Reworking a minibinder against 7,8-dihydroneopterin aldolase

The target is 7,8-dihydroneopterin aldolase, from the Bacteroidota/Chlorobiota group.

Target sequence: MDKLTLKGLRFHAPHGYYEEERIEGNDFEVDLVFYADLSEAGRSDDLSQTIDYQKAETAVKNIMEGTSVKLIETLTLRIGEQVFETFPNLQKLEVSVRKMEPPIETKAEYSEVQMTWTR

Starting minibinder: QLTPEDRRVFAAQERMRLRMLSEGFSPEHTSDYIGRRRRKYEARKAARLAASGGMSPSAAKKAKARRRR

Computed backbone of the complex, before any changes:
């Protein structure tokens, strides 16, 4: 099964557990992995035969720049539900949301939630 | 010179520092974390000014150095 990936979509947005960090906002990265047969698009060189990932990017942007939330689980769930609904023929979707440099005692590059939708 | 936005952000960063200390984070880690947030804020501010055309000398220098690769 072939896949198309949008990796490392970057956002600065007011999501976070602490109110103080939401005022300034935090940095996030989002990955979308679309599982589908891509061979027909490759043979035809036809944009209409592939995944219109600009629609997906728009959905991600609207959620990331929309209502402030506390948990990256919430962002991940909303993104996945919206994107999977947008592509009703898609067999599988993986969504990852990373909160960069979370406020935890051990220095970490990010915390990440990944969720999967399957038909 | 501090804008109203700068004052709001810096105040929020100070409140976050105090919140982390109150929750038991080490002073060293807390100072490092807040320092990194301050530097990121200044970088975003500089990039925003360059993109809007309302340039400070510092932002203009960074914008000119921001070449297409």
């Amino acid at each position: 099964m072939d896949k198309l990936t949008l990796k490392g979509l970057r956002f600065h947005a007011p999501h976070g557990y602490y109110e103080e960090e939401r005022i300034e906002g935090n940095d996030f990265e989002v990955d979308l992995v679309f599982y589908a047969d891509l061979s027909e698009a490759g043979r035809s060189d036809d944009l209409s035969q592939t995944i219109d990932y600009q629609k997906a990017e728009t959905a991600v942007k609207n959620i990331m720049e929309g209502t402030s939330v506390k948990l990256i689980e919430t962002l991940t769930l909303r993104i996945g539900e919206q994107v999977f609904e947008t592509f009703p023929n898609l067999q599988k979707l993986e969504v990852s949301v990373r909160k960069m440099e979370p406020p935890i005692e051990t220095k970490a590059e990010y915390s990440e939630v990944q969720m999967t939708w399957t038909r | 010179q501090l804008t109203p936005e700068d004052r709001r952000v810096f105040a929020a960063q100070e409140r976050m520092r105090l919140r982390m200390l109150s929750e038991g984070f080490s002073p060293e880690h807390t100072s490092d974390y807040i320092g990194r947030r301050r530097r990121k804020y200044e970088a975003r501010k500089a990039a925003r000014l360059a993109a809007s055309g309302g340039m400070s000398p510092s932002a203009a220098k960074k914008a000119k150095a921001r070449r297409r690769r």

Every structure and every change in binding described here comes from a computational model judging predicted interfaces; nothing was measured.

1. What happens when the arginine at position 44, in the binder's helix 2, becomes a histidine, R44H? Computed binding goes down, and the starting design stays the reference. Arg44 hydrogen-bonds to and packs against the target's His12, and forms a salt bridge with the target's Glu24. His44 keeps only the packing on His12. The likely cost is the lost pairing of a full positive charge with Glu24.

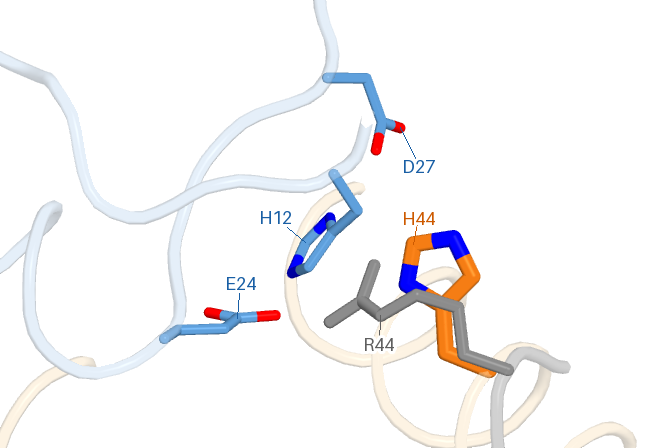
R44H, with the old side chain in gray, the new one in orange and the target's His12, Glu24 and Asp27 in blue. Only one of the repeated predictions is pictured each time, with dashes for its possible hydrogen bonds; the description keeps to bonds found in a majority of the models.

2. Does one extra carbon matter at position 9 in helix 1, where V9I swaps valine for isoleucine? It does: computed binding goes up, and V9I becomes the new reference. Val9 rests against the target's Glu24, and Ile9 does the same, so the list of contacts hardly explains the gain. A plausible reading is that the larger side chain buries a little more greasy surface.

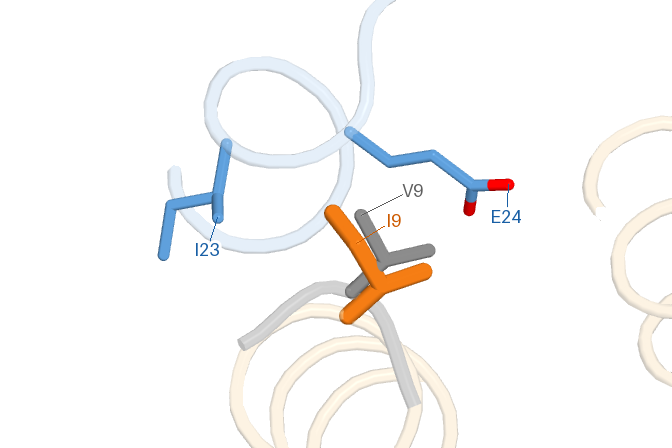
V9I beside the target's Ile23 and Glu24.

3. Can a helix 2 tyrosine give up its ring, as in Y33I? Computed binding is essentially unchanged, so the reference stays. Tyr33 packs on the target's Pro103, and so does Ile33; either side chain offers a nonpolar surface to the proline, which may be why the swap is neutral. Elsewhere, the binder's Met16 trades contacts with the target's Tyr18 and Pro103 for one with Glu21, and Glu23 loses its hydrogen bond to Tyr18.

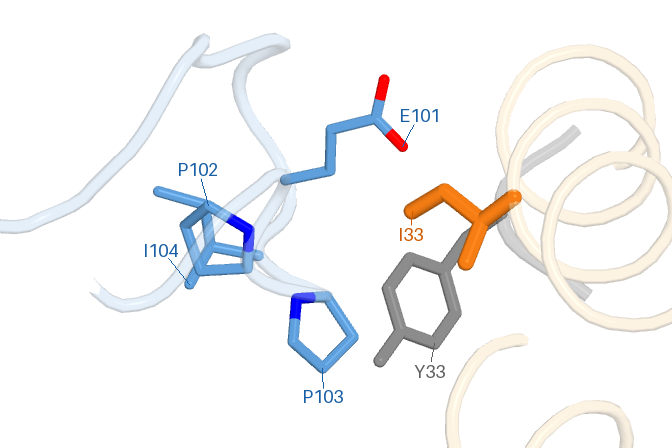
Y33I near the target's Glu101, Pro102, Pro103 and Ile104.

4. What does a bulky aromatic do at position 13 of helix 1, in Q13Y? The modelled interface deteriorates, and the substitution is dropped. Oddly, Tyr13 keeps both of Gln13's contacts with the target's Glu24, a hydrogen bond and packing. The differences lie nearby: Met16 no longer touches the target's Tyr18 and Pro103, and Glu23 no longer packs on Tyr18. The larger ring may be displacing its neighbors.

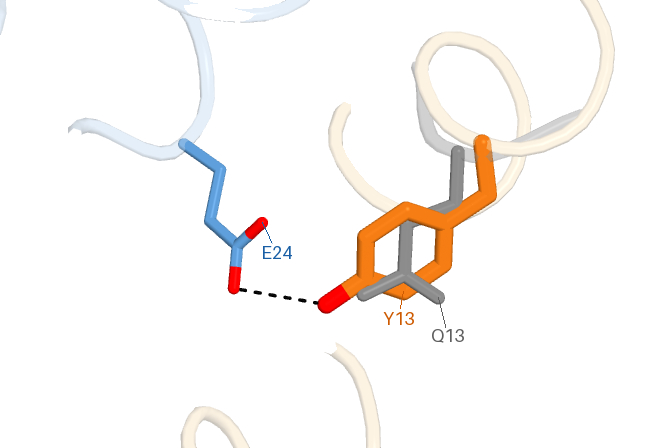
Q13Y and the target's Glu24.

5. Does the positive charge at position 66, in helix 3, do anything for binding? The substitution is R66T, and computed binding holds steady, leaving the reference in place. Neither Arg66 nor Thr66 has a lasting contact with the target, which fits the flat result.

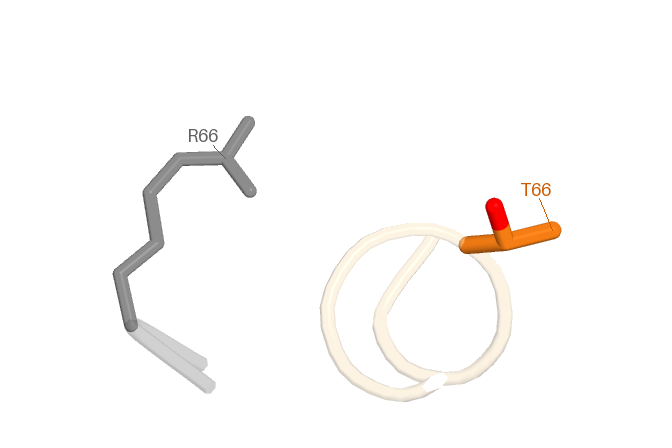
R66T, with the old binder laid onto the new pose; no target residue is close enough to draw.

6. How does the loop between helices 1 and 2 take a negative charge, in F25E? Poorly: the mutant is expected to be a weaker binder, and the reference stands. Phe25 packs on the target's Pro103, Ile104 and Glu105. Glu25 loses all of that and sits near Glu105, a like charge. Losing greasy contact while adding repulsion probably outweighs the new salt bridge between the binder's Asp32 and the target's Lys107.

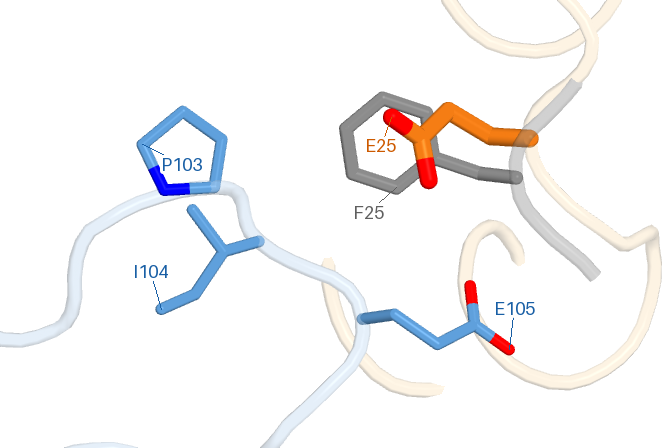
F25E with the target's Pro103, Ile104 and Glu105.

7. And if the same loop position stays greasy but loses its ring, in F25I? This time there is no real change in computed binding, and Phe25 remains in the reference. Ile25 still packs on the target's Ile104 and Glu105, though not on Pro103. Keeping a nonpolar side chain here seems to matter more than keeping an aromatic one.

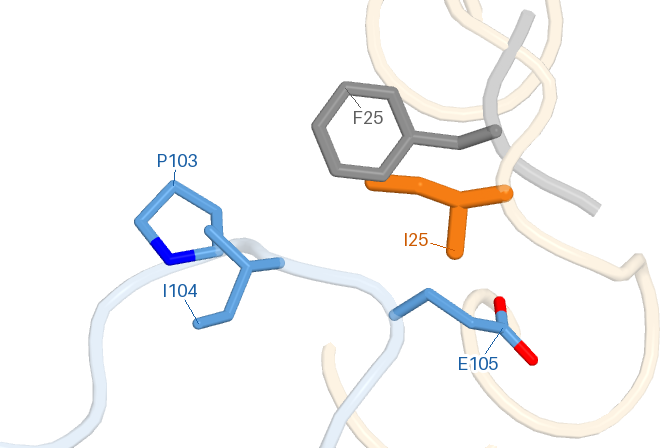
F25I with the target's Pro103, Ile104 and Glu105.

8. Can the charge at position 23, near the end of helix 1, be reversed with E23K? The model sees little difference, and the reference is kept. Glu23 both hydrogen-bonds to and packs on the target's Tyr18; Lys23 keeps the packing alone. Other contacts shift too: Tyr33 gains a hydrogen bond to the backbone of the target's Glu101, while Arg44 loses its salt bridge with Glu24. These mixed changes may roughly cancel.

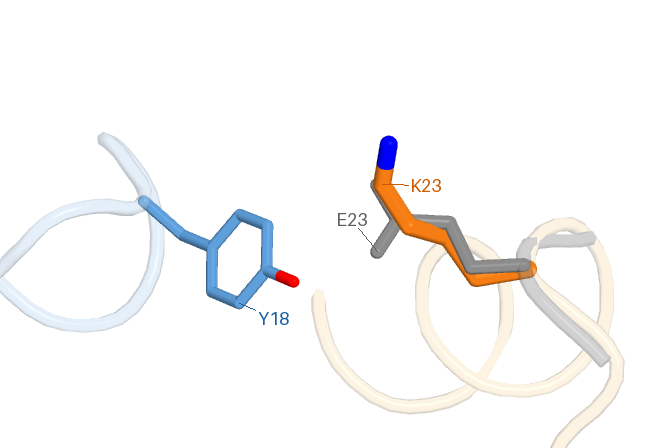
E23K beside the target's Tyr18.

9. Would a tyrosine at position 19 of helix 1, R19Y, pair well with the target's own Tyr18? Computed binding falls sharply, and the substitution is rejected. Arg19 packs on the target's Tyr18 and Glu20 and forms a salt bridge with Glu20; Tyr19 touches only Tyr18. Glu23 also loses both its contacts with Tyr18, so the damage may come from disturbing this patch as a whole.

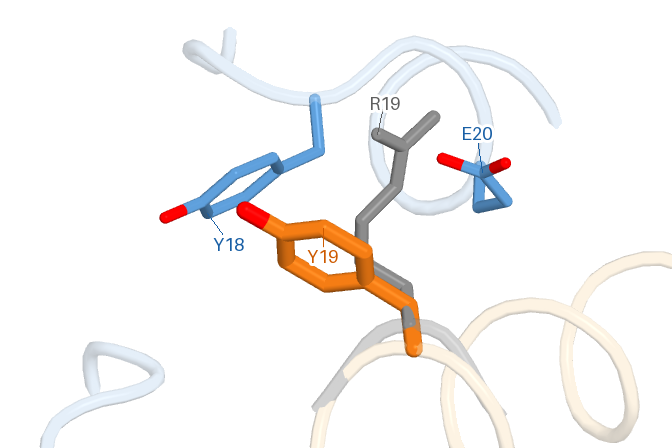
R19Y with the target's Tyr18 and Glu20.

10. Can a small polar side chain serve at position 44, with R44N? Computed binding drops, and Arg44 stays in the reference. In helix 2, Arg44 packs on the target's His12 and forms a salt bridge with Glu24, whereas Asn44 makes no steady contact with the target at all. It is probably too short, and it has no charge to offer Glu24.

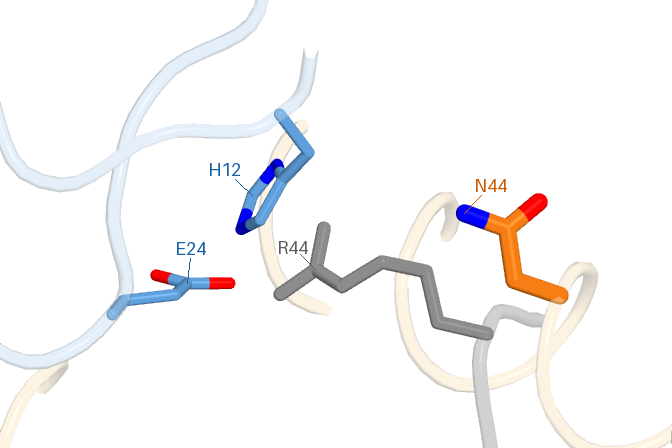
R44N near the target's His12 and Glu24.

11. What does a large aromatic add at position 65 in helix 3, through A65Y? Nothing noticeable: computed binding is level with the reference, which is retained. Ala65 has no steady contact with the target, and Tyr65 finds none either, so its extra surface has little to act on.

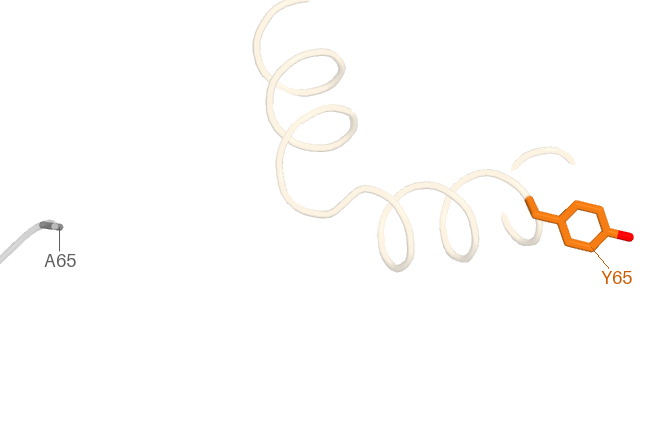
A65Y, with the old binder laid onto the new pose; no target residue is close enough to draw.

12. How much depends on the arginine at position 37 in helix 2, tested here with R37N? Less than its contacts suggest, as computed binding stays about where it was and the reference does not move. Arg37 forms a salt bridge with the target's Glu24 and hydrogen bonds to the backbone of Gly25 and to Asn26. Asn37 only packs on Glu24, and Arg44 loses its own salt bridge there. The contacts do not explain why this costs so little.

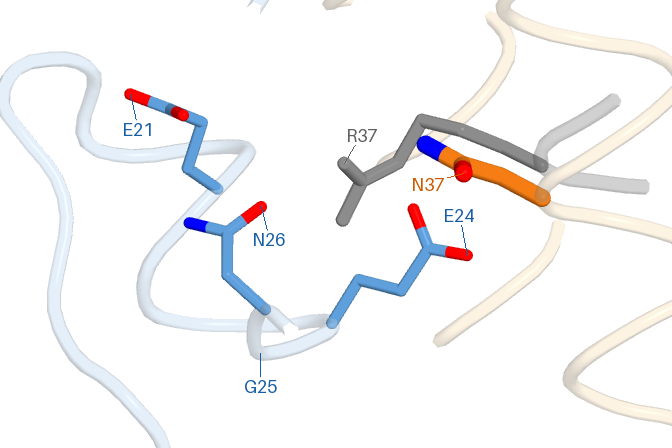
R37N with the target's Glu21, Glu24, Gly25 and Asn26.

13. Is a polar ring or a greasy one preferred at position 29, at the start of helix 2? With H29F, the modelled interface improves, and V9I + H29F is the new reference. His29 hydrogen-bonds to the backbone of the target's Ile104 and Glu105 and packs on both. Phe29 gives up the hydrogen bonds but packs on Pro103, Ile104, Glu105 and Lys107. Broader nonpolar contact plausibly repays the loss.

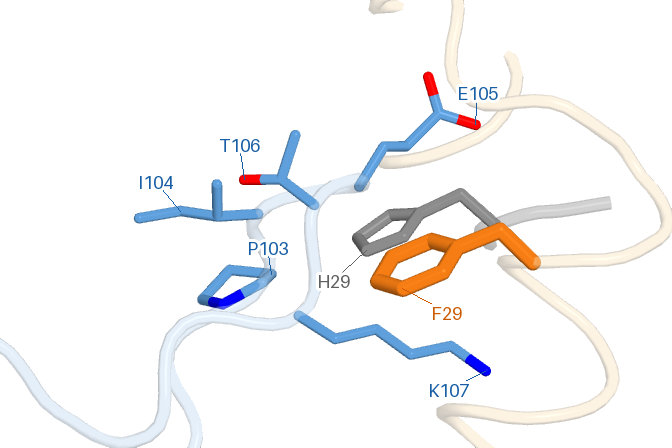
H29F with the target's Pro103, Ile104, Glu105, Thr106 and Lys107.

14. Does it matter which positive side chain sits at position 45 in helix 2, as K45R asks? Computed binding barely moves, so the reference carries on as it was. Neither Lys45 nor Arg45 makes a steady contact with the target, and the charge is the same, so a neutral result is unsurprising.

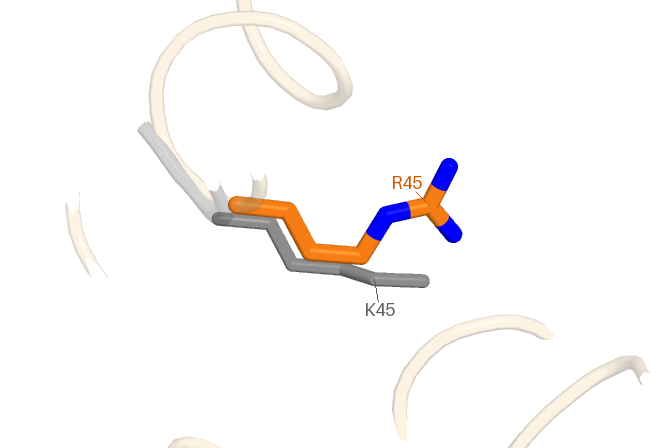
K45R; no target residue is close enough to draw.

15. Could a phenylalanine at position 15 of helix 1, R15F, find a greasy foothold? The mutant comes out on a par with the reference, which is kept. Arg15 has only slight contact with the target's Glu19, Glu20 and Ile23, and Phe15 only grazes Glu20. With so little touching on either side, there is not much to win or lose.

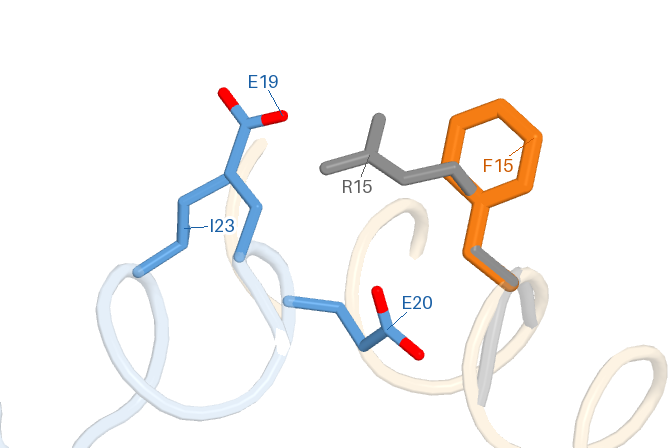
R15F near the target's Glu19, Glu20 and Ile23.

16. What if position 37 in helix 2 turns fully nonpolar, with R37V? The mutant is expected to be a weaker binder, and Arg37 stays. Arg37 packs on and forms a salt bridge with the target's Glu24, and hydrogen-bonds to the backbone of Gly25 and to Asn26. Val37 keeps only the packing. Arg44 regains a salt bridge with Glu24, but that is evidently not enough. A side chain with no polar group seems a poor match for this polar patch.

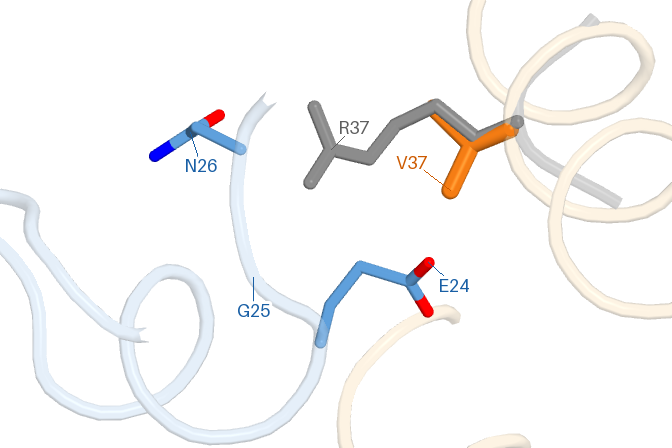
R37V with the target's Glu24, Gly25 and Asn26.

17. Would a hydroxyl on the ring at position 29 help, in F29Y? Computed binding shows no clear shift, and Phe29 remains in the reference. Tyr29 gains a hydrogen bond to the backbone of the target's Ile104 and still packs on Ile104, Glu105 and Lys107, but leaves Pro103. The gain and the loss may offset each other.

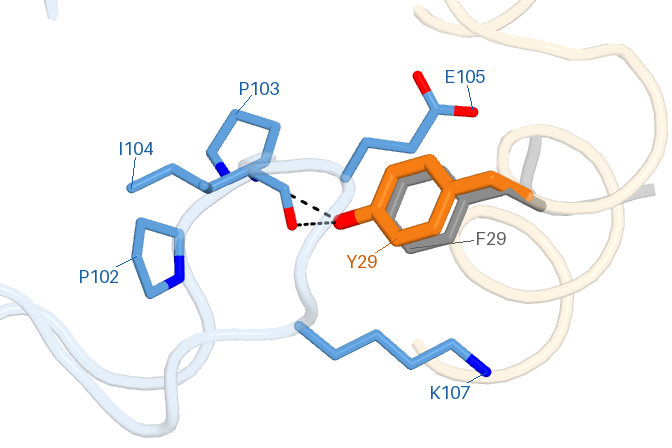
F29Y with the target's Pro102, Pro103, Ile104, Glu105 and Lys107.

18. Can position 19 in helix 1 carry a negative charge, R19E, with the target's acidic Glu20 close by? Yes: computed binding goes up, and V9I + H29F + R19E becomes the reference. Arg19 packs on the target's Tyr18 and forms a salt bridge with Glu20; Glu19 keeps only the packing. Meanwhile Gln13 moves its hydrogen bond and packing from Glu24 to Glu20, and Met16 gains contact with Tyr18. Simple charge pairing would predict the opposite, and the contacts do not settle why.

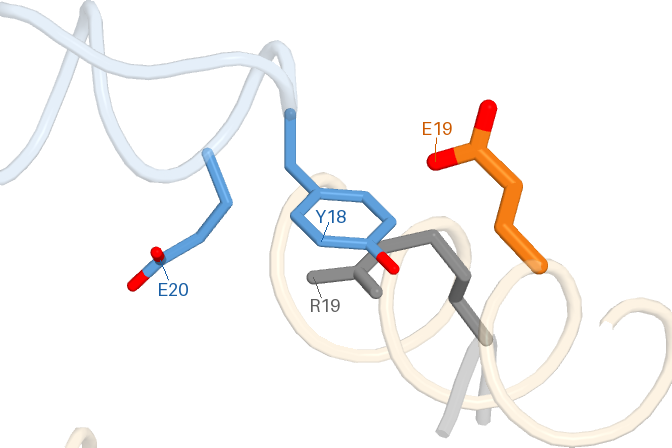
R19E with the target's Tyr18 and Glu20.

19. Can a small side chain that keeps a hydroxyl replace the arginine at position 37, in R37T? Computed binding drops steeply, and the reference is unchanged. In this reference, Arg37 packs on and forms a salt bridge with the target's Glu20, and hydrogen-bonds to the backbone of Gly25 and to Asn26. Thr37 keeps a hydrogen bond and packing at Glu20 but loses the rest. Its short, uncharged side chain probably cannot cover the same ground.

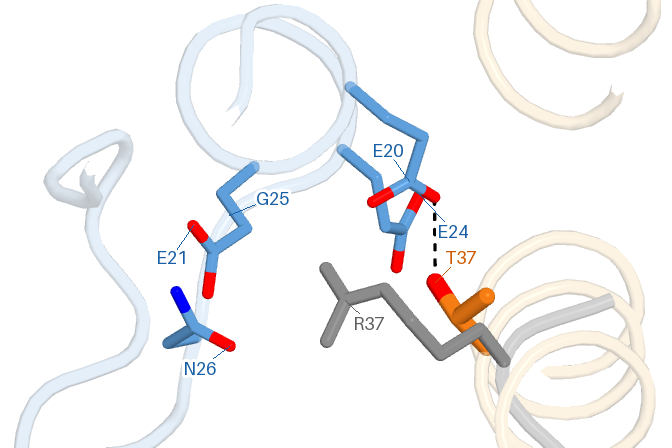
R37T with the target's Glu20, Glu21, Glu24, Gly25 and Asn26.

The best design overall is V9I + H29F + R19E, which is predicted to bind far better than the starting minibinder.

Final sequence: QLTPEDRRIFAAQERMRLEMLSEGFSPEFTSDYIGRRRRKYEARKAARLAASGGMSPSAAKKAKARRRR

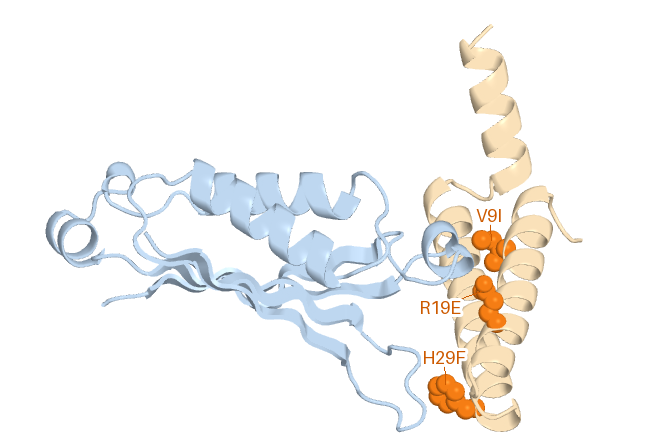
The whole final complex, with the target in pale blue, the binder in pale orange and the changed side chains as orange spheres.

What does this target want from a binder? The predictions favor greasy side chains facing the target's 103 to 105 stretch: Phe or Tyr at position 29 rather than His, and Phe or Ile at position 25, where Glu is costly beside the target's Glu105. At position 9, Ile is preferred to Val.

The target's acidic patch around Glu20 and Glu24 favors long, positive side chains in helix 2. Arg44 beats both His and Asn. Arg37 is the safest choice at its position, since Val is worse and Thr much worse, although Asn was neutral in an earlier reference.

Charge matching is not a complete guide, however. At position 19, beside the target's Tyr18 and Glu20, Glu is favored over Arg, and Tyr is strongly disfavored, for reasons the contacts leave open. Gln is preferred to Tyr at position 13.

Other positions look forgiving: 23 accepts Glu or Lys, 33 Tyr or Ile, and 15 Arg or Phe. The changes tried at 45, 65 and 66, away from the target, made no real difference. The things to avoid are an acid at position 25, short or uncharged replacements for Arg44, and a bulky ring at position 13 or 19.